# Editing a minibinder against dephospho-CoA kinase from Lactobacillaceae

Target sequence: MARVFGITGGIATGKSYVSNILKKQGYTVYDADQIAHTVGNQPEVLAKITEEFGDDANNNGQLNRSYIGKIVFNDSEKLERLNNIIQPPILKKVLQIIREIQSDKTKELCFMEVPLLFEEGYEKYFDGTIVVSADRKTQLHRLIQRDQITEDFAKSKIAKQMSLSEKRQKADFVIDNSEGRNVNRQVVDLLEELKTNL

Starting binder: SSERLERMFETLQFMLEDAEAILEEIAKAKENGDSEEYTEELIEEAEELYDAINELFKKFLMGGGSISLAYYLRKRMDKIKKRLDELKQ

Predicted complex (target, then binder):
Amino acid sequence: MARVFGITGGIATGKSYVSNILKKQGYTVYDADQIAHTVGNQPEVLAKITEEFGDDANNNGQLNRSYIGKIVFNDSEKLERLNNIIQPPILKKVLQIIREIQSDKTKELCFMEVPLLFEEGYEKYFDGTIVVSADRKTQLHRLIQRDQITEDFAKSKIAKQMSLSEKRQKADFVIDNSEGRNVNRQVVDLLEELKTNL
Amino acid sequence: SSERLERMFETLQFMLEDAEAILEEIAKAKENGDSEEYTEELIEEAEELYDAINELFKKFLMGGGSISLAYYLRKRMDKIKKRLDELKQ
């Protein structure tokens, strides 16, 4: 029976790079945000959204995100109401996908990217968790290149965020995507460990 | 693209943590009896950062960002705004 692992990371740790390696190795990597996006287009969900926020929220059977964004971006009560409509069906869909994977005899391992895995307490829904980590020097270097910010600003911001050490302690597995590390080897070794314990 | 939205979300989290840290420093400065000029400089910095967060949040949500992630961000933004307004008193 297949097992499902949740994948998360920290600021500028390169979670997508690791996910792409897994896909190239032939594994399915689900995206929890993409699942949420598809739930917003379900007829029942879309009907509730249009009832609350008007018919213009429905664009030919798809959620009109620009329209909805204009309504809720400055209105916390409306954004909360919108979230209360979508969250239950999102969780139901995620759990359904996990259950379907776990019952699929043709698969052994699948993965799901979850942005706020530990912050929202989602780790309990998975067979295990993987954190993509990087050392502080690597995070800083990537953040400067990516966001075109000064080195002094980046050092200050990385030092103030939630400790990546705490996430590493909570996760079942760690992939170190620091500069100079062989991430492909680590993914291969992880996959061998996971297959051996099946 | 989903990569651009992911980067925007990470940048917003980064900026929110910075704003939260500035608010803590304002509170400490007031407790320690630091000068009003110093605390006013920190307040101005927090207000400018909040405005930048709000601008990027709008782009994130209107660009198709996750509603669940937007709600998470909004809760943190509202807490910062409320705290900032209290500290200005």

All structures and changes in binding here are computed predictions, not measurements.

## Trial 1: E6L+Y71I

Q: What happens when binder positions 6 and 71 become aliphatic?

A: E6L+Y71I is predicted to diminish binding sharply. In helix 1, E6 forms a salt bridge with target K15 and a hydrogen bond with S16, and leucine can make neither. In helix 3, I71 still meets target L79 and N83 but lacks the tyrosine's hydrogen bond to E80. Either polar loss could contribute, and the starting design remains the parent.

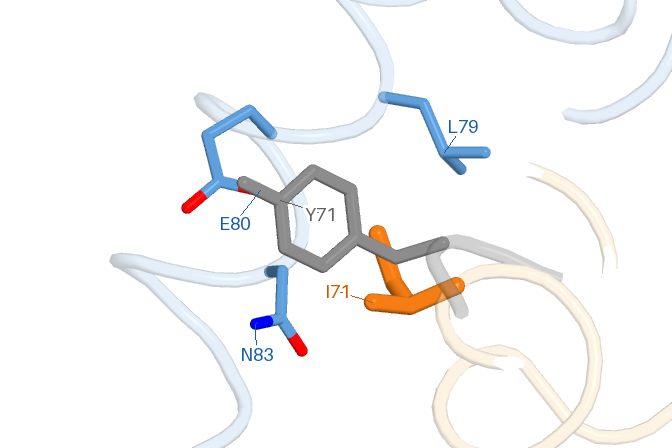
Y71I beside target L79, E80 and N83, with the old side chain gray, the new one orange and target residues blue. Here and below, any dashes link polar atoms that lie close in one sampled model; the discussion ignores those that don't recur across predictions.

## Trial 2: F9I+E17R+F57Y

Q: How does the binder take two helix 1 edits and an added hydroxyl in helix 2?

A: F9I+E17R+F57Y brings a large predicted loss and is dropped. F9 rests against target L116, whereas the shorter isoleucine finds no lasting contact. R17 only grazes target Q161, where E17 sits snugly. Y57 keeps its contact with target F73, so the helix 1 edits are the likelier causes.

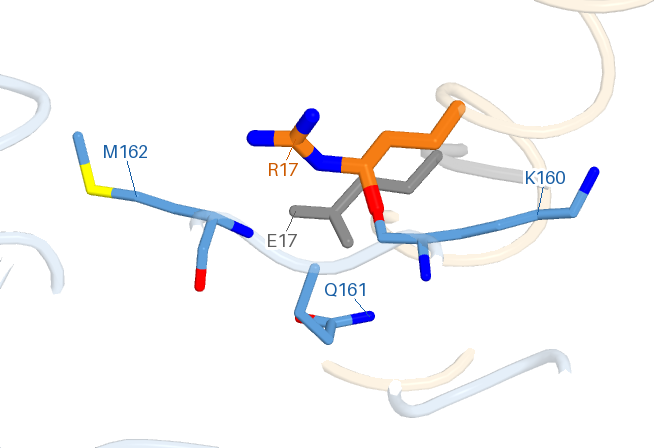
E17R near target K160, Q161 and M162.

## Trial 3: K58E+G65D

Q: What does extra negative charge do in helix 2 and the following loop?

A: K58E+G65D ranks lower, so the parent stays. E58 lies against target F73 just as the lysine does, while D65 only brushes target H37 and R65. The contacts do not explain the result, though replacing a flexible glycine may strain the loop.

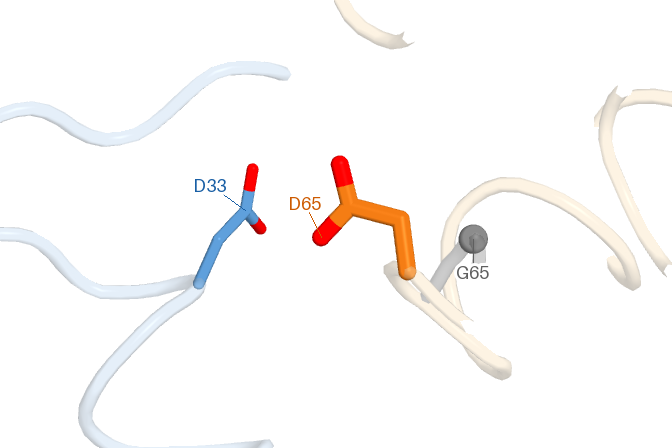
G65D shown with target D33.

## Trial 4: T11D+L61F+Y71R

Q: How do two new charges and a ring fare, spread across the three helices?

A: The predicted effect of T11D+L61F+Y71R is negative, and none is kept. Binder T11 hydrogen-bonds to target D147; aspartate puts a like charge there, probably a liability despite a new salt bridge to K157. R71 pairs with target E80 but leaves L79. F61 extends the leucine's contacts to target R65 and I68, though its own effect cannot be separated out.

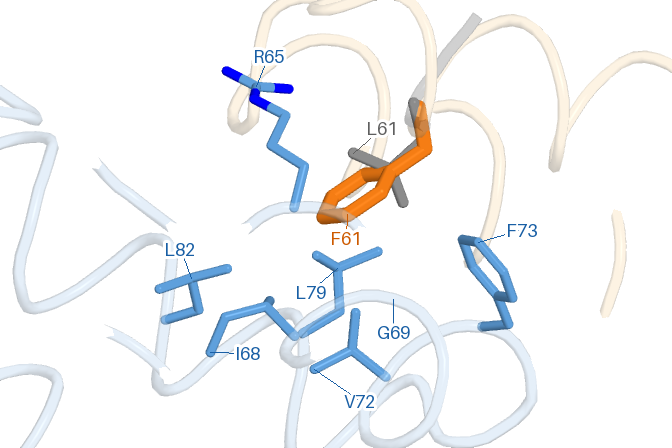
L61F among target R65, I68, G69, V72, F73, L79 and L82.

## Trial 5: E6K+F14Y+D18V

Q: What follows when helix 1 reverses one charge, sheds another and gains a hydroxyl?

A: E6K+F14Y+D18V is predicted to boost binding and becomes the parent. K6 trades target K15 and S16 for salt bridges with D31 and E113. Y14 stays in the hydrophobic patch around target I11 and L143, adding a hydrogen bond to the A154 backbone. V18 gives up the salt bridge to target K157 and makes little contact. The new polar links plausibly outweigh that loss, but no single edit can take the credit.

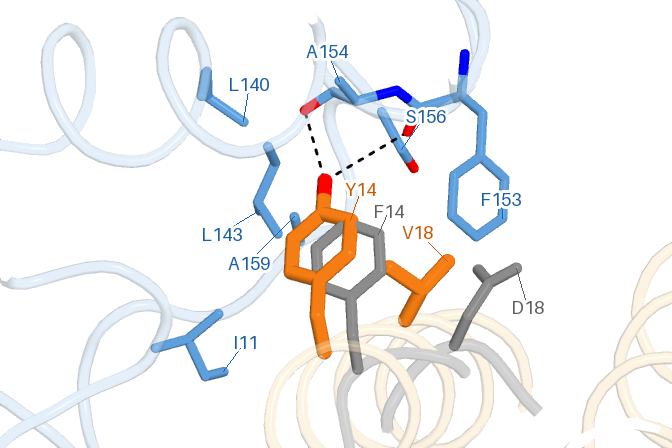
F14Y and D18V with target I11, L140, L143, F153, A154, S156 and A159.

## Trial 6: I67K+Y71F+R74E

Q: What comes of reworking the contact face of helix 3?

A: I67K+Y71F+R74E is predicted to be severely damaging and is discarded. The variant cannot be placed reliably on the target, so only the parent's contacts offer clues. Lysine would bring charge to the spot where I67 meets target L82 and I86. Phenylalanine lacks the hydroxyl that bonds to target E80, and glutamate cannot donate R74's hydrogen bond to the target F73 backbone.

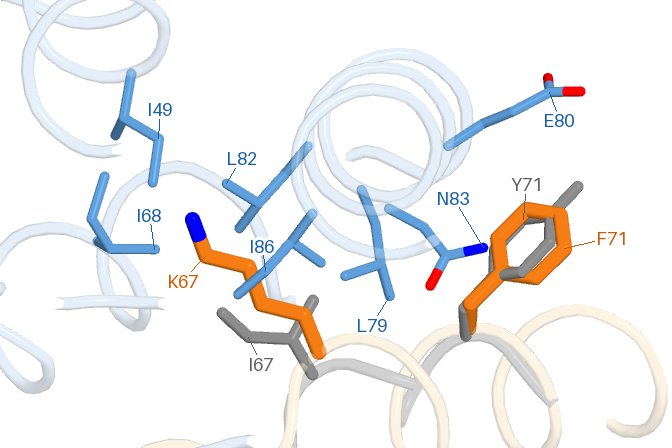
I67K and Y71F, laid onto the parent's pose, with target I49, I68, L79, E80, L82, N83 and I86.

## Trial 7: F57Y+S68T

Q: What do two conservative swaps in helices 2 and 3 change?

A: F57Y+S68T is predicted to be tolerated, with no clear gain, so the parent stands. Y57 still meets target F73, and T68 preserves the serine's hydrogen bonds to target N83 and Q87. This supports the idea that F57Y is not the main problem in trial 2.

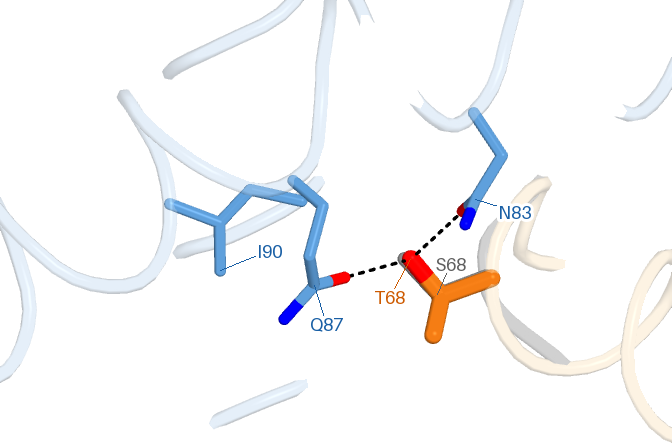
S68T beside target N83, Q87 and I90.

## Trial 8: Y14D+L49H

Q: How does the interface respond to polar side chains at binder positions 14 and 49?

A: Y14D+L49H gives a predicted loss and is set aside. D14 forms salt bridges with target R146 and K157, but it sits near the like charge of D147 and abandons L140, L143, I149 and A154. In helix 2, H49 keeps the leucine's contact with target F153. The new salt bridges seem a poor exchange for a ring in a hydrophobic patch.

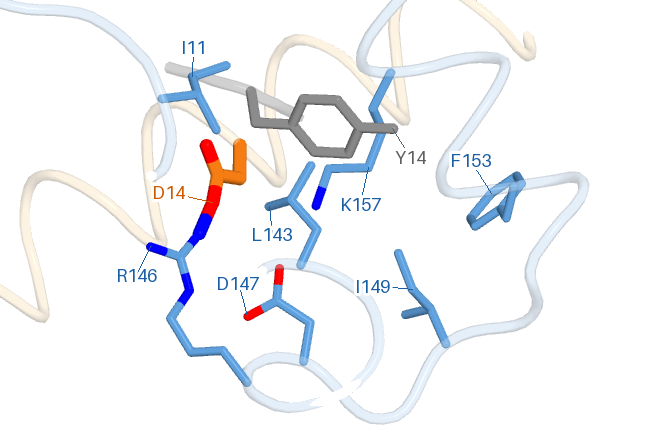
Y14D with target I11, L143, R146, D147, I149, F153 and K157.

## Trial 9: F9M+Q13L+F57V

Q: What if two rings and a glutamine give way to nonaromatic, nonpolar side chains?

A: F9M+Q13L+F57V ranks far lower, leaving the parent in place. M9 shifts from target L116 to P115. L13 still meets target I11, and V57 still meets F73, though with less surface to offer. As in trial 2, losing the contact between F9 and target L116 is a plausible contributor.

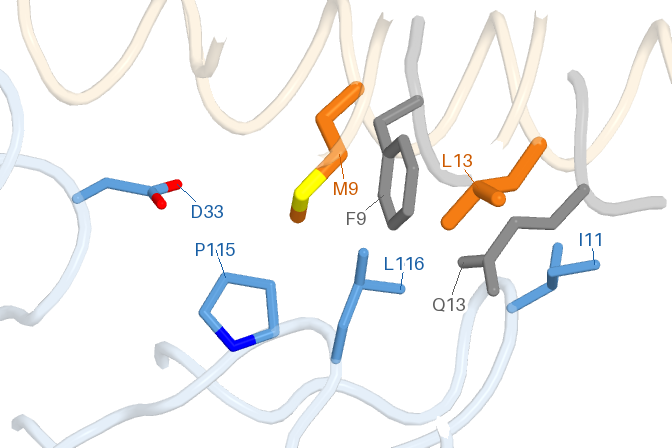
Q13L and F9M near target I11, D33, P115 and L116.

## Trial 10: F9Y+F57W+L69M

Q: How do larger rings fare alongside a methionine in helix 3?

A: F9Y+F57W+L69M is predicted to diminish binding and is not carried forward. W57 reaches target L79 as well as F73. However, Y9 makes only slight contact with target L116, and M69 leaves that residue for D33 while keeping P115. Thinner coverage of L116 may be the cost, which would suggest that position 9 needs a particular fit beyond simply having a ring.

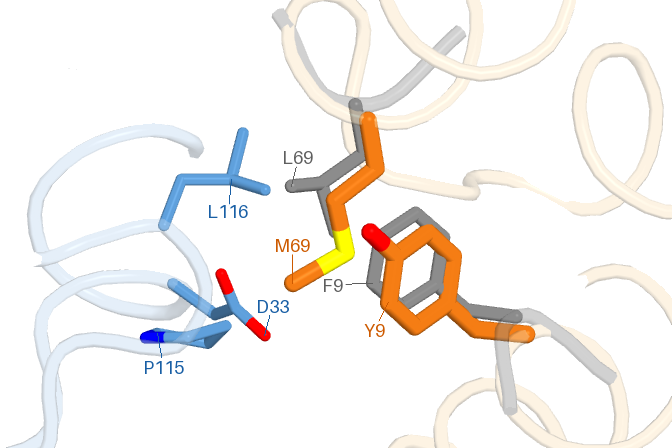
L69M and F9Y with target D33, P115 and L116.

## Trial 11: Q13W+Y72A

Q: What happens when helix 1 gains a ring and helix 3 loses one?

A: Q13W+Y72A leaves predicted binding about level, and the parent is retained. A72 loses most of the tyrosine's contact with target L116, while W13 turns from target I11 to L116 and E119. One ring may be standing in for the other.

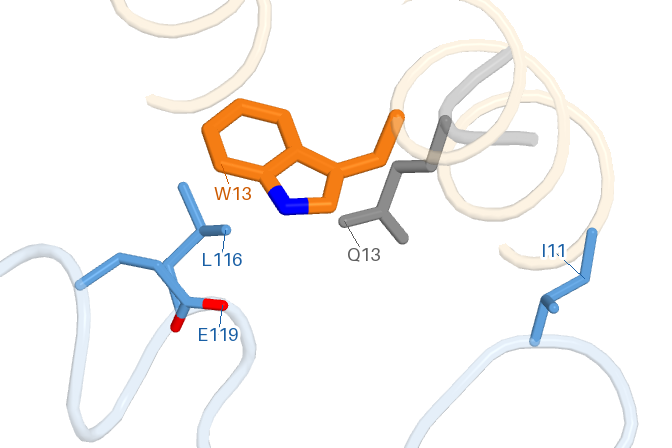
Q13W near target I11, L116 and E119.

## Trial 12: E24K+M62L

Q: What do a charge reversal in helix 1 and a nonpolar swap in helix 2 do?

A: The predicted effect of E24K+M62L is neutral, so neither is adopted. E24 only skims target K160, and K24 has no persistent partner. L62 lies against target G69 and K70, as methionine does, so little changes at the interface.

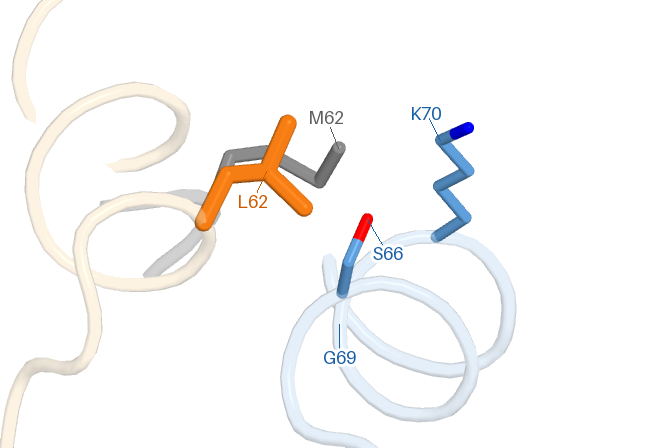
M62L beside target S66, G69 and K70.

## Trial 13: E10D+S68P

Q: How do a shorter acid in helix 1 and a proline early in helix 3 fare?

A: E10D+S68P yields a predicted gain and becomes the parent. D10 keeps the hydrogen bond to the target A12 backbone and adds contact with I11, though the salt bridge to R146 is absent in this model. P68 replaces hydrogen bonds to target N83 and Q87 with packing against Q87 and I90. Proline often suits a helix's first turn, so added rigidity may help, but neither edit is tested alone.

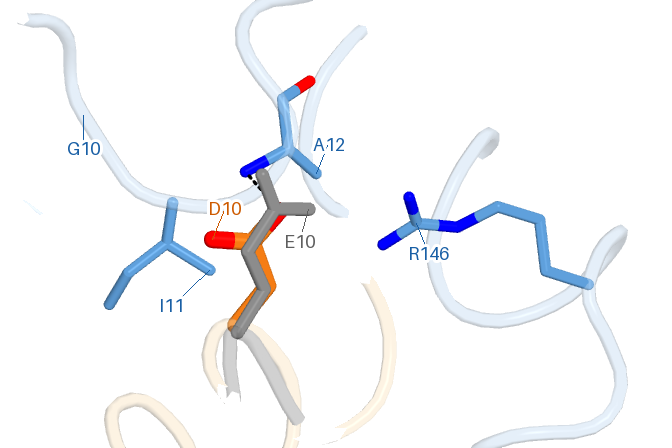
E10D with target G10, I11, A12 and R146.

## Trial 14: Y14M+I67S+D78Y

Q: What results from changing binder position 14 together with both ends of helix 3's contact face?

A: Y14M+I67S+D78Y is predicted to be heavily damaging, and the parent stays. M14 retains target I11, L143 and F153 but loses the hydrogen bond to the A154 backbone. S67 bonds to target N83 yet no longer reaches I86. Y78 forfeits the aspartate's hydrogen bond to target S76 and finds no stable replacement. The cost may well be shared.

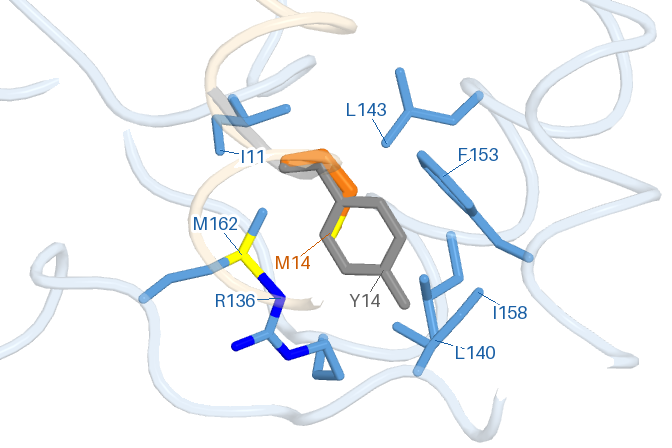
Y14M among target I11, R136, L140, L143, F153, I158 and M162.

## Trial 15: N54F+L61F

Q: What does a pair of phenylalanines do in helix 2?

A: N54F+L61F is predicted to be advantageous, and both are kept. N54 hardly reaches target N74, whereas F54 settles against F73. F61 retains target G69, V72 and F73, adds I68 and L82, and meets R65, including through a backbone hydrogen bond. Broader hydrophobic contact probably helps. L61F also appears in trial 4, where its companion edits may mask a benefit.

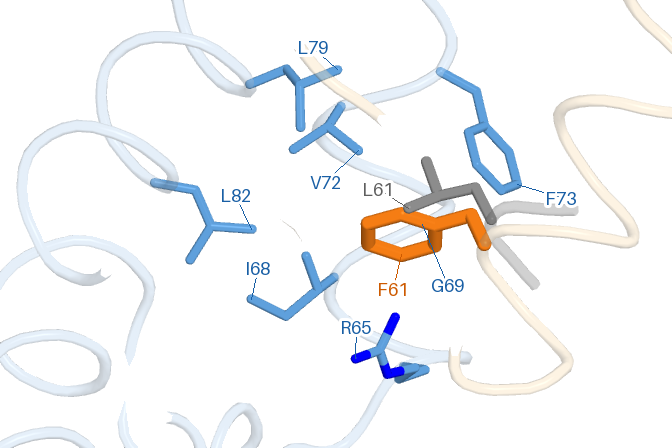
L61F surrounded by target R65, I68, G69, V72, F73, L79 and L82.

## What this target wants from a binder

The best design carries E6K+F14Y+D18V+E10D+S68P+N54F+L61F. It ranks far higher than the start, with a confidently predicted interface.

Its sequence: SSERLKRMFDTLQYMLEVAEAILEEIAKAKENGDSEEYTEELIEEAEELYDAIFELFKKFFMGGGSIPLAYYLRKRMDKIKKRLDELKQ

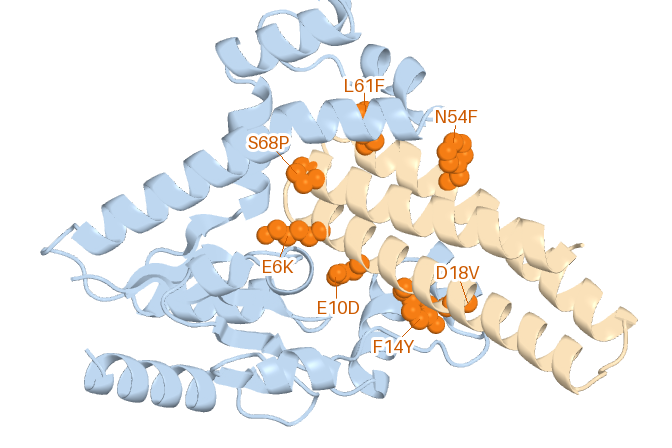
The final complex, with the target pale blue, the binder pale orange and side chains that differ from the start as orange spheres.

Because the edits come in groups, each preference is an inference. In helix 1, the predictions favor an aromatic residue at 14: Y14 covers target I11, L140, L143 and F153, now hydrogen-bonding to the F153 backbone. They also favor keeping F9 against target L116, which binder L69 and Y72 help cover. Nearby, K6 pairs with target D31 and E113, T11 bonds to D147, and D10 bonds to the A12 backbone and, in this last model, bridges to R146.

In helix 2, the predictions favor rings at 54, 57 and 61 around target F73. In helix 3, they favor hydrophobic I67 against target L82 and I86, P68 against I90, and the hydrogen bonds from Y71 to E80, R74 to the F73 backbone and D78 to S76.

The predictions argue against acids at binder positions 11 and 14 near target D147, charged or small polar residues at 67, removing the tyrosine at 71, and uncovering target L116 without a replacement contact.